# Mutating a helical minibinder against a bS18 acetyltransferase

Target, the [ribosomal protein bS18]-alanine N-acetyltransferase from Porticoccaceae: MTDTDLVTVTEIEQQVTPHPWNQKQFQQSLESSHHCWTLESDGEVIGYYLYSLVVGEAEILNIAVAPNHQGKGFGKQLLEHCLQQASQSAQMIFLEVRASNFPAIQLYLHSDFNQIGERRDYYRTAHGSEDALVMAKELGNAAEDYGWNQ

Starting minibinder, 68 residues: SRELEERYLREFYALRARYDAGTPEERRAIFREAVSLHARYLREAGDPRFVLEIIDDLYREHRAFLYQ

In silico complex, binder last:
Amino acid sequence: MTDTDLVTVTEIEQQVTPHPWNQKQFQQSLESSHHCWTLESDGEVIGYYLYSLVVGEAEILNIAVAPNHQGKGFGKQLLEHCLQQASQSAQMIFLEVRASNFPAIQLYLHSDFNQIGERRDYYRTAHGSEDALVMAKELGNAAEDYGWNQ
Amino acid sequence: SRELEERYLREFYALRARYDAGTPEERRAIFREAVSLHARYLREAGDPRFVLEIIDDLYREHRAFLYQ
């Protein structure tokens, strides 16, 4: 992901979540130590992910697929690439997901994430509030041997 | 089953004692062990409500530790 992607990424973000990041939040991640990636098809940005890394522990901060490209396996492709990149430097990865986001939860379960927590009333909705699930996956021990690529 | 829950609780609290006594590096490794134990229990038991509260308490403490 580069500065030239920010407008497109922000436009996708507004269409895929009731709680979108703004362009400044994406820009701040690019200027930080966060790992920020886009998925392109035919020169078009169709999805993205961002993760943070703290002392061998990663957190997925955001992951999305453009609405017109959903349901085609691109979410799985993004997640698999994210896990491969994170495993080079981390042994554990976490995320938070809306309890009602069943497609994402199924994707994470199929990728060997497990729920390890719950955050009550974490998201505001049109009909009140919604819980978040905290999910985690162990990435193994290979990250300790791969220090030159951090 | 109650037998699986009792085994999980025994193993979890042994990990918890090691975590509390551990160095920063040891705590990160022990927390990974706790997540792996929890994942094994989820595959075997199917209904983790009580066990979820226990791992979530450790996770909250571990997150606070990481960001100090």

The site lay mainly on the target's β-strands, where hydrophobic Met92, Phe94 and Ile116 sat among charged residues such as Glu57, Arg119 and Glu138. The binder met it with its second and third helices and the loop between them. Every structure and every effect on binding described here was computed, not measured. Each variant was made from, and compared with, the best design so far, called the working design.

## 1. Arg32Trp and Arg60Glu

With Arg32Trp and Arg60Glu, binding would probably be severely compromised. Binder Arg32 had packed on target Gln91 and Met92, while Arg60 had hydrogen-bonded to the backbone of target Glu118. Glutamate might seem a good partner for nearby target Arg119, but it cannot donate that bond, and tryptophan is bulky and rigid. No reliable complex emerged, and neither mutation could be blamed alone.

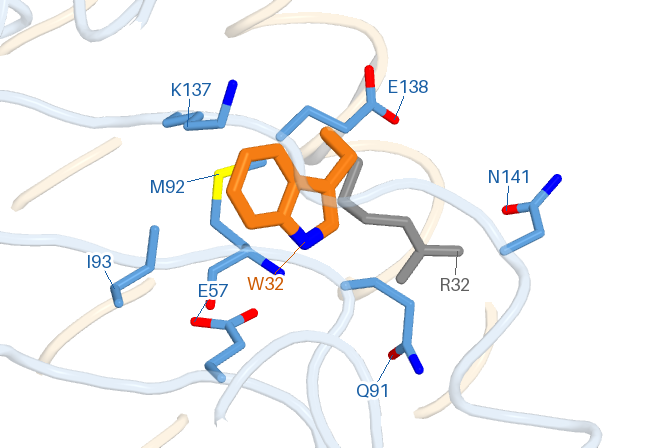
Arg32Trp overlaid on the earlier pose near target Gln91, Met92 and Glu138, with the old side chain gray, the new one orange and target residues blue. The close-ups each come from a single predicted structure, whose polar contacts are dashed; the text follows the consensus of the predictions, so the two can differ.

## 2. Phe31Arg, Leu42Glu, Arg49Val and Leu52Gly

The Phe31Arg, Leu42Glu, Arg49Val and Leu52Gly form performed far worse than the working design in the predictions. Binder Phe31 had rested on target Phe94, Leu42 on target Asn114, and Leu52 on target Gln115 and Ile116; Arg49 had no stable partner. Replacing three hydrophobic side chains with two charges and a glycine may explain why no convincing pose was found.

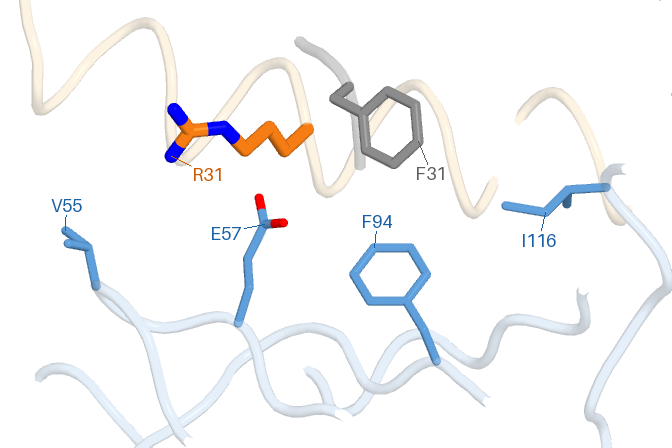
Phe31Arg overlaid on the earlier pose near target Val55, Glu57, Phe94 and Ile116.

## 3. Phe31Tyr, Val35Ala, Leu42Met and Leu52Lys

The model suggested that Phe31Tyr, Val35Ala, Leu42Met and Leu52Lys left affinity much lower than before. Alanine shortened the side chain that had touched target Met92, lysine brought charge toward target Ile116, and tyrosine added a hydroxyl near target Phe94. Methionine kept binder position 42 hydrophobic. The binder could not be placed with confidence, so these effects remained unresolved.

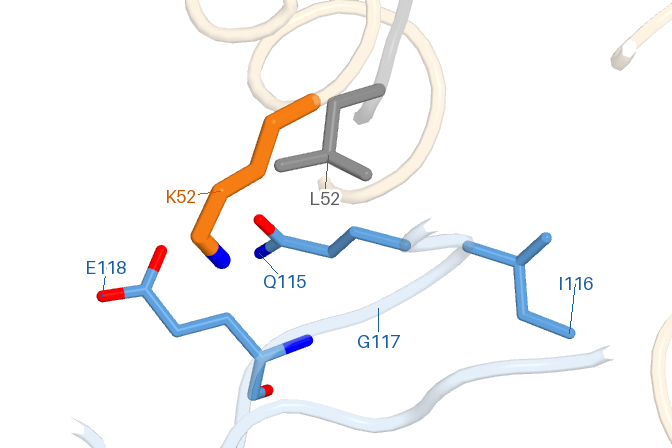
Leu52Lys overlaid on the earlier pose beside target residues Gln115 to Glu118.

## 4. Arg28Gln, Phe31Leu, Leu42Lys and Asp56Arg

Combining Arg28Gln, Phe31Leu, Leu42Lys and Asp56Arg gave a large predicted loss of affinity. Binder Asp56 had lain along target residues 116 to 118 and formed a salt bridge with target Arg119, which an arginine would be expected to repel. The other mutations altered side chains resting on target Val55, Phe94 and Asn114, and could also have contributed. No dependable pose resulted.

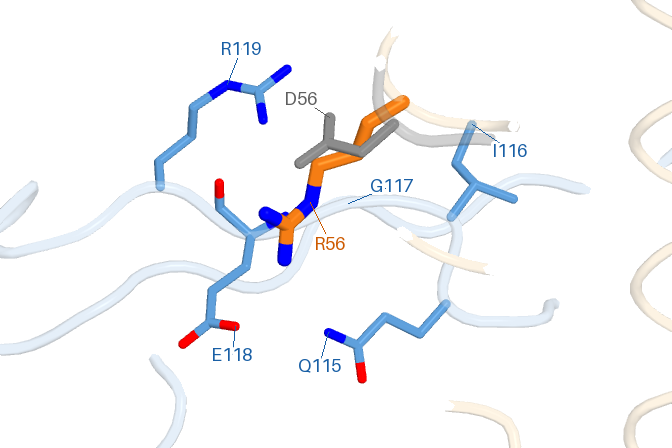
Asp56Arg overlaid on the earlier pose beside target residues Gln115 to Arg119.

## 5. Ala39Leu and Arg60His

When Ala39Leu and Arg60His were modeled, they appeared to impair binding. Binder Leu39 packed on target Asn114, which alanine had only grazed, and reached target Glu138. His60 still touched target Arg119 but lost the hydrogen bond to the target Glu118 backbone, and the salt bridge from binder Asp56 disappeared too. These losses seemed to outweigh the added packing.

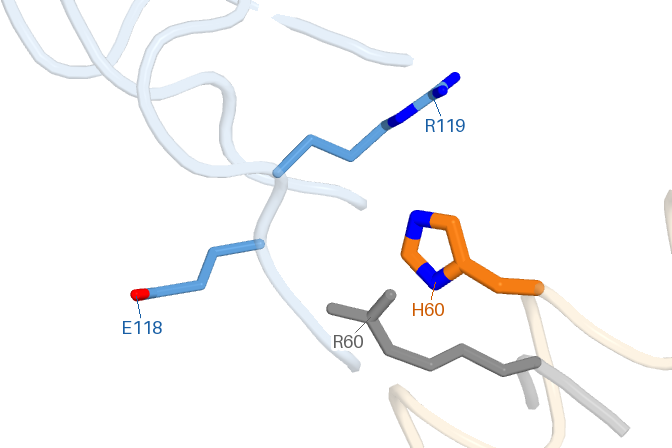
Arg60His beside target Glu118 and Arg119.

## 6. Arg60His

With Arg60His alone, binding would probably be greatly weakened, and no trustworthy pose was obtained. Although binder Arg60 sat near the like charge of target Arg119, its length and hydrogen-bond donors apparently mattered more than any repulsion. The milder loss in variant 5 suggested that Leu39 had partly compensated.

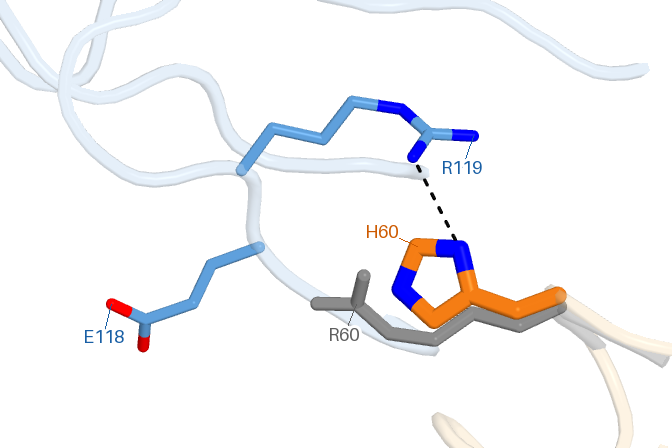
The single mutation Arg60His with target Glu118 and Arg119.

## 7. His38Asn

The His38Asn form outperformed the working design in the predictions. Asparagine kept histidine's hydrogen bond to the backbone of target Gln115. Binder Val35 gained contact with target Ala136, and binder Val51 took over from Leu52 against target Gln115 and Ile116. The smaller side chain may have let the binder settle more closely. His38Asn was carried forward.

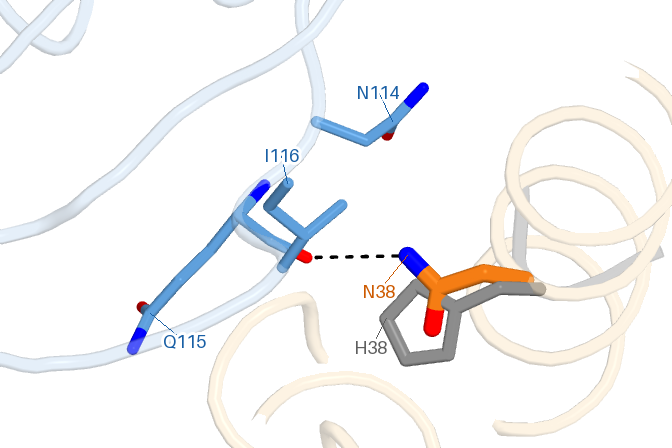
His38Asn beside target Asn114, Gln115 and Ile116.

## 8. Asp56Trp, Tyr59Lys, Arg60Tyr and His62Tyr

The model suggested that Asp56Trp, Tyr59Lys, Arg60Tyr and His62Tyr left affinity far lower. Binder Tyr59 had covered target Phe94, Ile116 and Val134, a hydrophobic patch ill suited to lysine's charge. The mutations also replaced the binder's partners for target Arg119, Glu118 and Glu57 with large aromatics. No credible complex formed, and the cause could not be narrowed further.

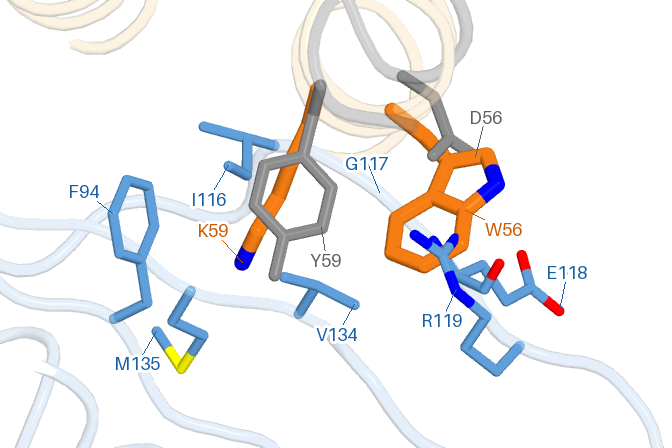
Asp56Trp and Tyr59Lys overlaid on the earlier pose near target Phe94, Ile116, Arg119 and Val134.

## 9. Ile55Asn

Ile55Asn brought a steep loss in predicted affinity. Isoleucine had packed on target Ile116, whereas asparagine scarcely reached it. Binder Leu52 displaced Val51 at the interface, and Arg60 lost its bond to the target Glu118 backbone. This single mutation suggested that position 55 needed a hydrophobic side chain to seat the third helix.

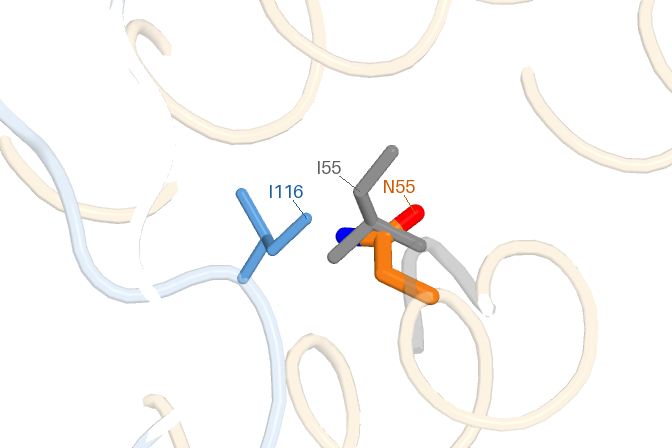
Ile55Asn beside target Ile116.

## 10. Ser36Asn and Asp56Gln

Modeled together, Ser36Asn and Asp56Gln appeared to weaken binding. Binder Asn36 preserved serine's hydrogen bond to target Glu138. Gln56 still bonded to the target Glu118 backbone but lost both the salt bridge to target Arg119 and the main-chain bond to target Ile116. Binder Arg60 also let go of target Glu118. The contacts pointed toward position 56, though it was not changed alone here.

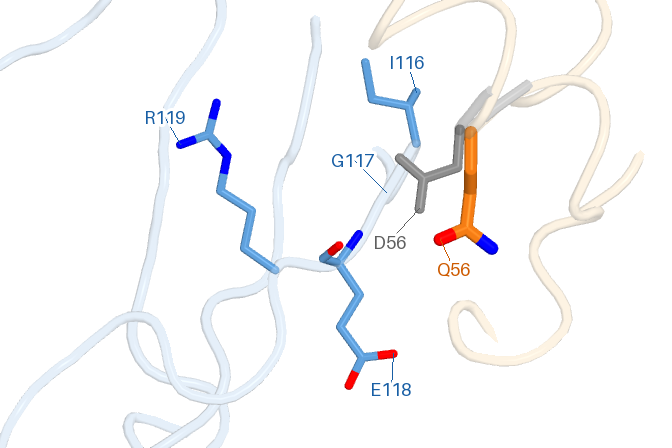
Asp56Gln beside target residues Ile116 to Arg119.

## 11. Asp20Glu and Leu42Gln

With Asp20Glu and Leu42Gln, binding would probably be improved. Binder position 20 made no lasting target contact in either form. Leu42 had by then only brushed target Asn114 and Gln115, whereas glutamine hydrogen-bonded to the Gln115 backbone. Binder Pro48 and Arg49 also gained bonds to that target residue. An amide plausibly suited this polar stretch better, although its effect was not isolated. Both mutations were carried forward.

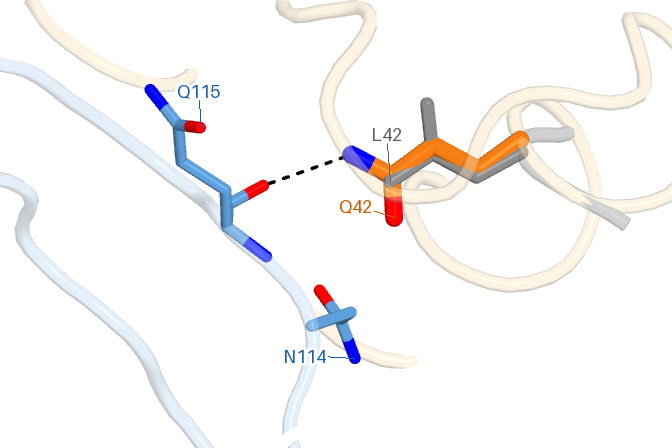
Leu42Gln beside target Asn114 and Gln115.

## 12. Arg28Lys, Arg32Ala, Pro48Val and Asp56Val

The Arg28Lys, Arg32Ala, Pro48Val and Asp56Val form was predicted to perform much worse than the working design. Binder Lys28 gained a bond to the target Val55 backbone, and Ala32 traded target Gln91 for Glu138. Val48, however, lost the main-chain bond to target Gln115, and Val56 gave up all of aspartate's polar contacts. Loosening this target strand at two points was a likely cause.

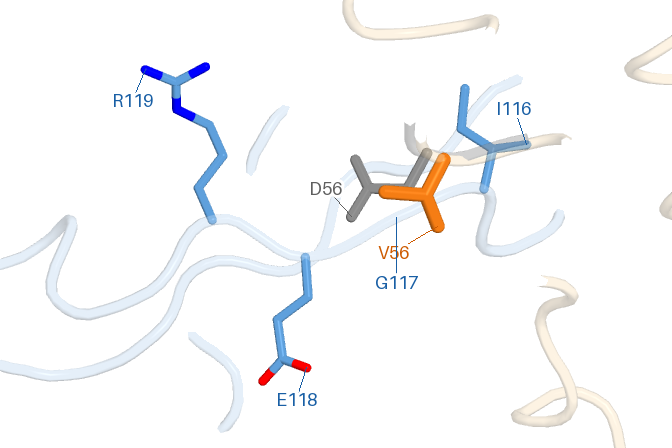
Asp56Val beside target residues Ile116 to Arg119.

## 13. Pro24Glu, Val35Phe, Ala39Arg and Val51Ala

The model suggested that Pro24Glu, Val35Phe, Ala39Arg and Val51Ala left affinity higher than before. Binder Val35 had touched target Met92 and Ala136; phenylalanine extended to target Asn114, Ile116, Lys137 and Glu138 as well. Binder Arg39 and Gln42 both gained hydrogen bonds to target Asn114. Ala51 kept contact with target Ile116, Glu24 stayed clear of the target, and Ser36 lost its bond to target Glu138. Fuller packing and the new bonds may have shared the credit. All four mutations were carried forward.

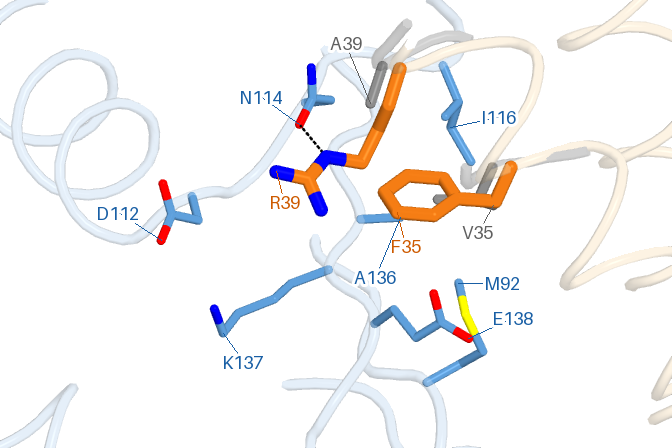
Val35Phe and Ala39Arg near target Met92, Asn114, Ile116, Ala136 and Glu138.

## 14. Tyr67Phe

Tyr67Phe left predicted affinity about level. The ring still packed on target Val54, but the hydrogen bond to target Glu59 went with the hydroxyl. That bond apparently contributed little. The working design kept tyrosine.

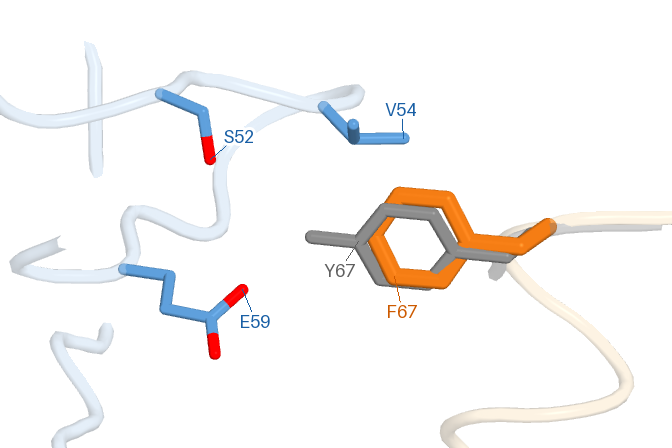
Tyr67Phe near target Ser52, Val54 and Glu59.

## 15. Glu61Ala

In the model, Glu61Ala appeared to leave binding essentially unaffected. Neither side chain engaged the target, and alanine sits well in a helix, so little change was reasonable. Glu61 was retained.

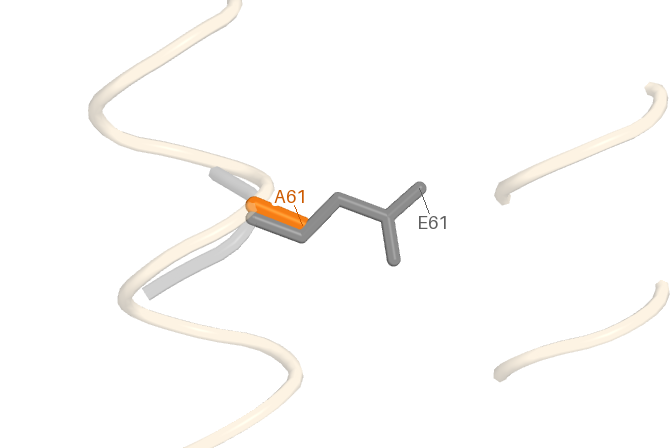
Glu61Ala, with no target residue close enough to be drawn.

## 16. Thr23Asn and Ser36Ala

With Thr23Asn and Ser36Ala, binding would probably be compromised. Binder position 23, in a loop, had no regular target contact before or after, and alanine removed only serine's faint touch on target Glu138. The contacts did not explain the loss.

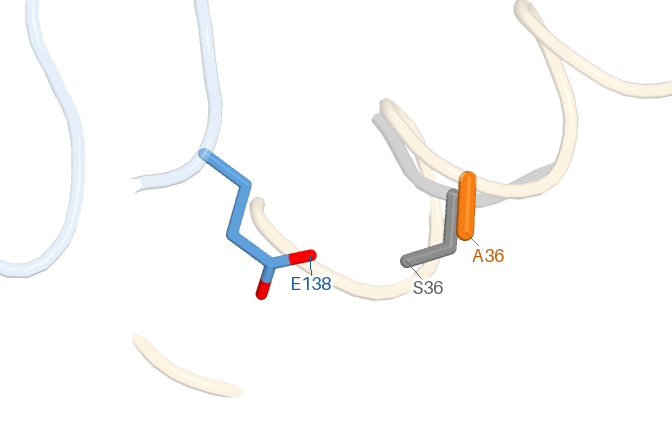
Ser36Ala beside target Glu138.

## 17. Asp56Gly

The Asp56Gly form fell far below the working design in the predictions. Glycine kept the main-chain bond to target Ile116 but lost the contacts with target Gly117, Glu118 and Arg119. Binder Asn38 and Pro48 also lost their bonds to target Gln115, and a new salt bridge from binder Arg32 to target Glu138 did not compensate. The aspartate side chain thus seemed to anchor the wider interface, though glycine may also have loosened the helix.

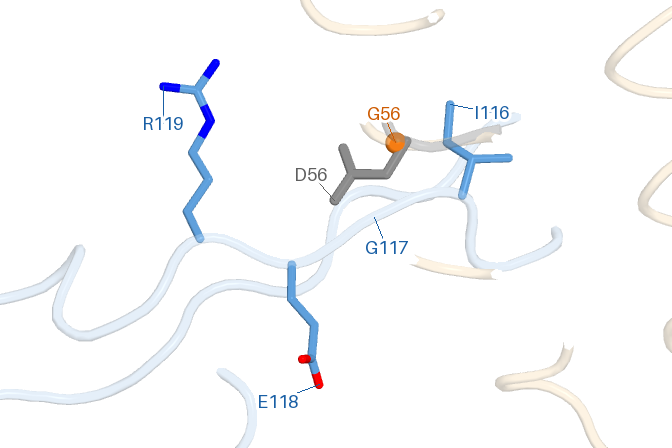
Asp56Gly beside target residues Ile116 to Arg119.

## The resulting design

Variant 13 was the best overall, with a confidently modeled interface and far better predicted binding than the start. It carried Asp20Glu, Pro24Glu, Val35Phe, His38Asn, Ala39Arg, Leu42Gln and Val51Ala.

Final sequence: SRELEERYLREFYALRARYEAGTEEERRAIFREAFSLNRRYQREAGDPRFALEIIDDLYREHRAFLYQ

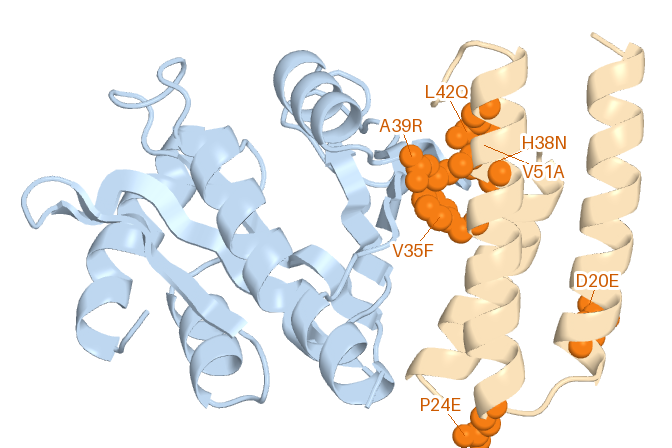
The final complex, with the target pale blue, the binder pale orange and side chains that differ from the start as orange spheres.

## What this target wants from a binder

The predictions favored a binder that satisfied the polar groups of the target strand from Asn114 to Arg119. Binder Asn38, Arg39 and Gln42 supplied hydrogen bonds at one end, helped by Pro48 and Arg49 in the loop. At the other end, short, acidic Asp56 paired with target Arg119; every variant that replaced it fared worse. Arginine was preferred to histidine at binder position 60, despite the neighboring positive charge.

Beside this network, the predictions favored hydrophobic cover: binder Ile55 on target Ile116, Phe31 and Tyr59 on target Phe94, and Phe35 across target Met92 and Ala136. Of these positions, only 55 was tested alone.

The changes to avoid, by these predictions, were a polar residue at binder position 55, loss of the aspartate at 56 or the arginine at 60, and probably charge against the hydrophobic patch. Binder Glu61 and the hydroxyl of Tyr67 appeared dispensable.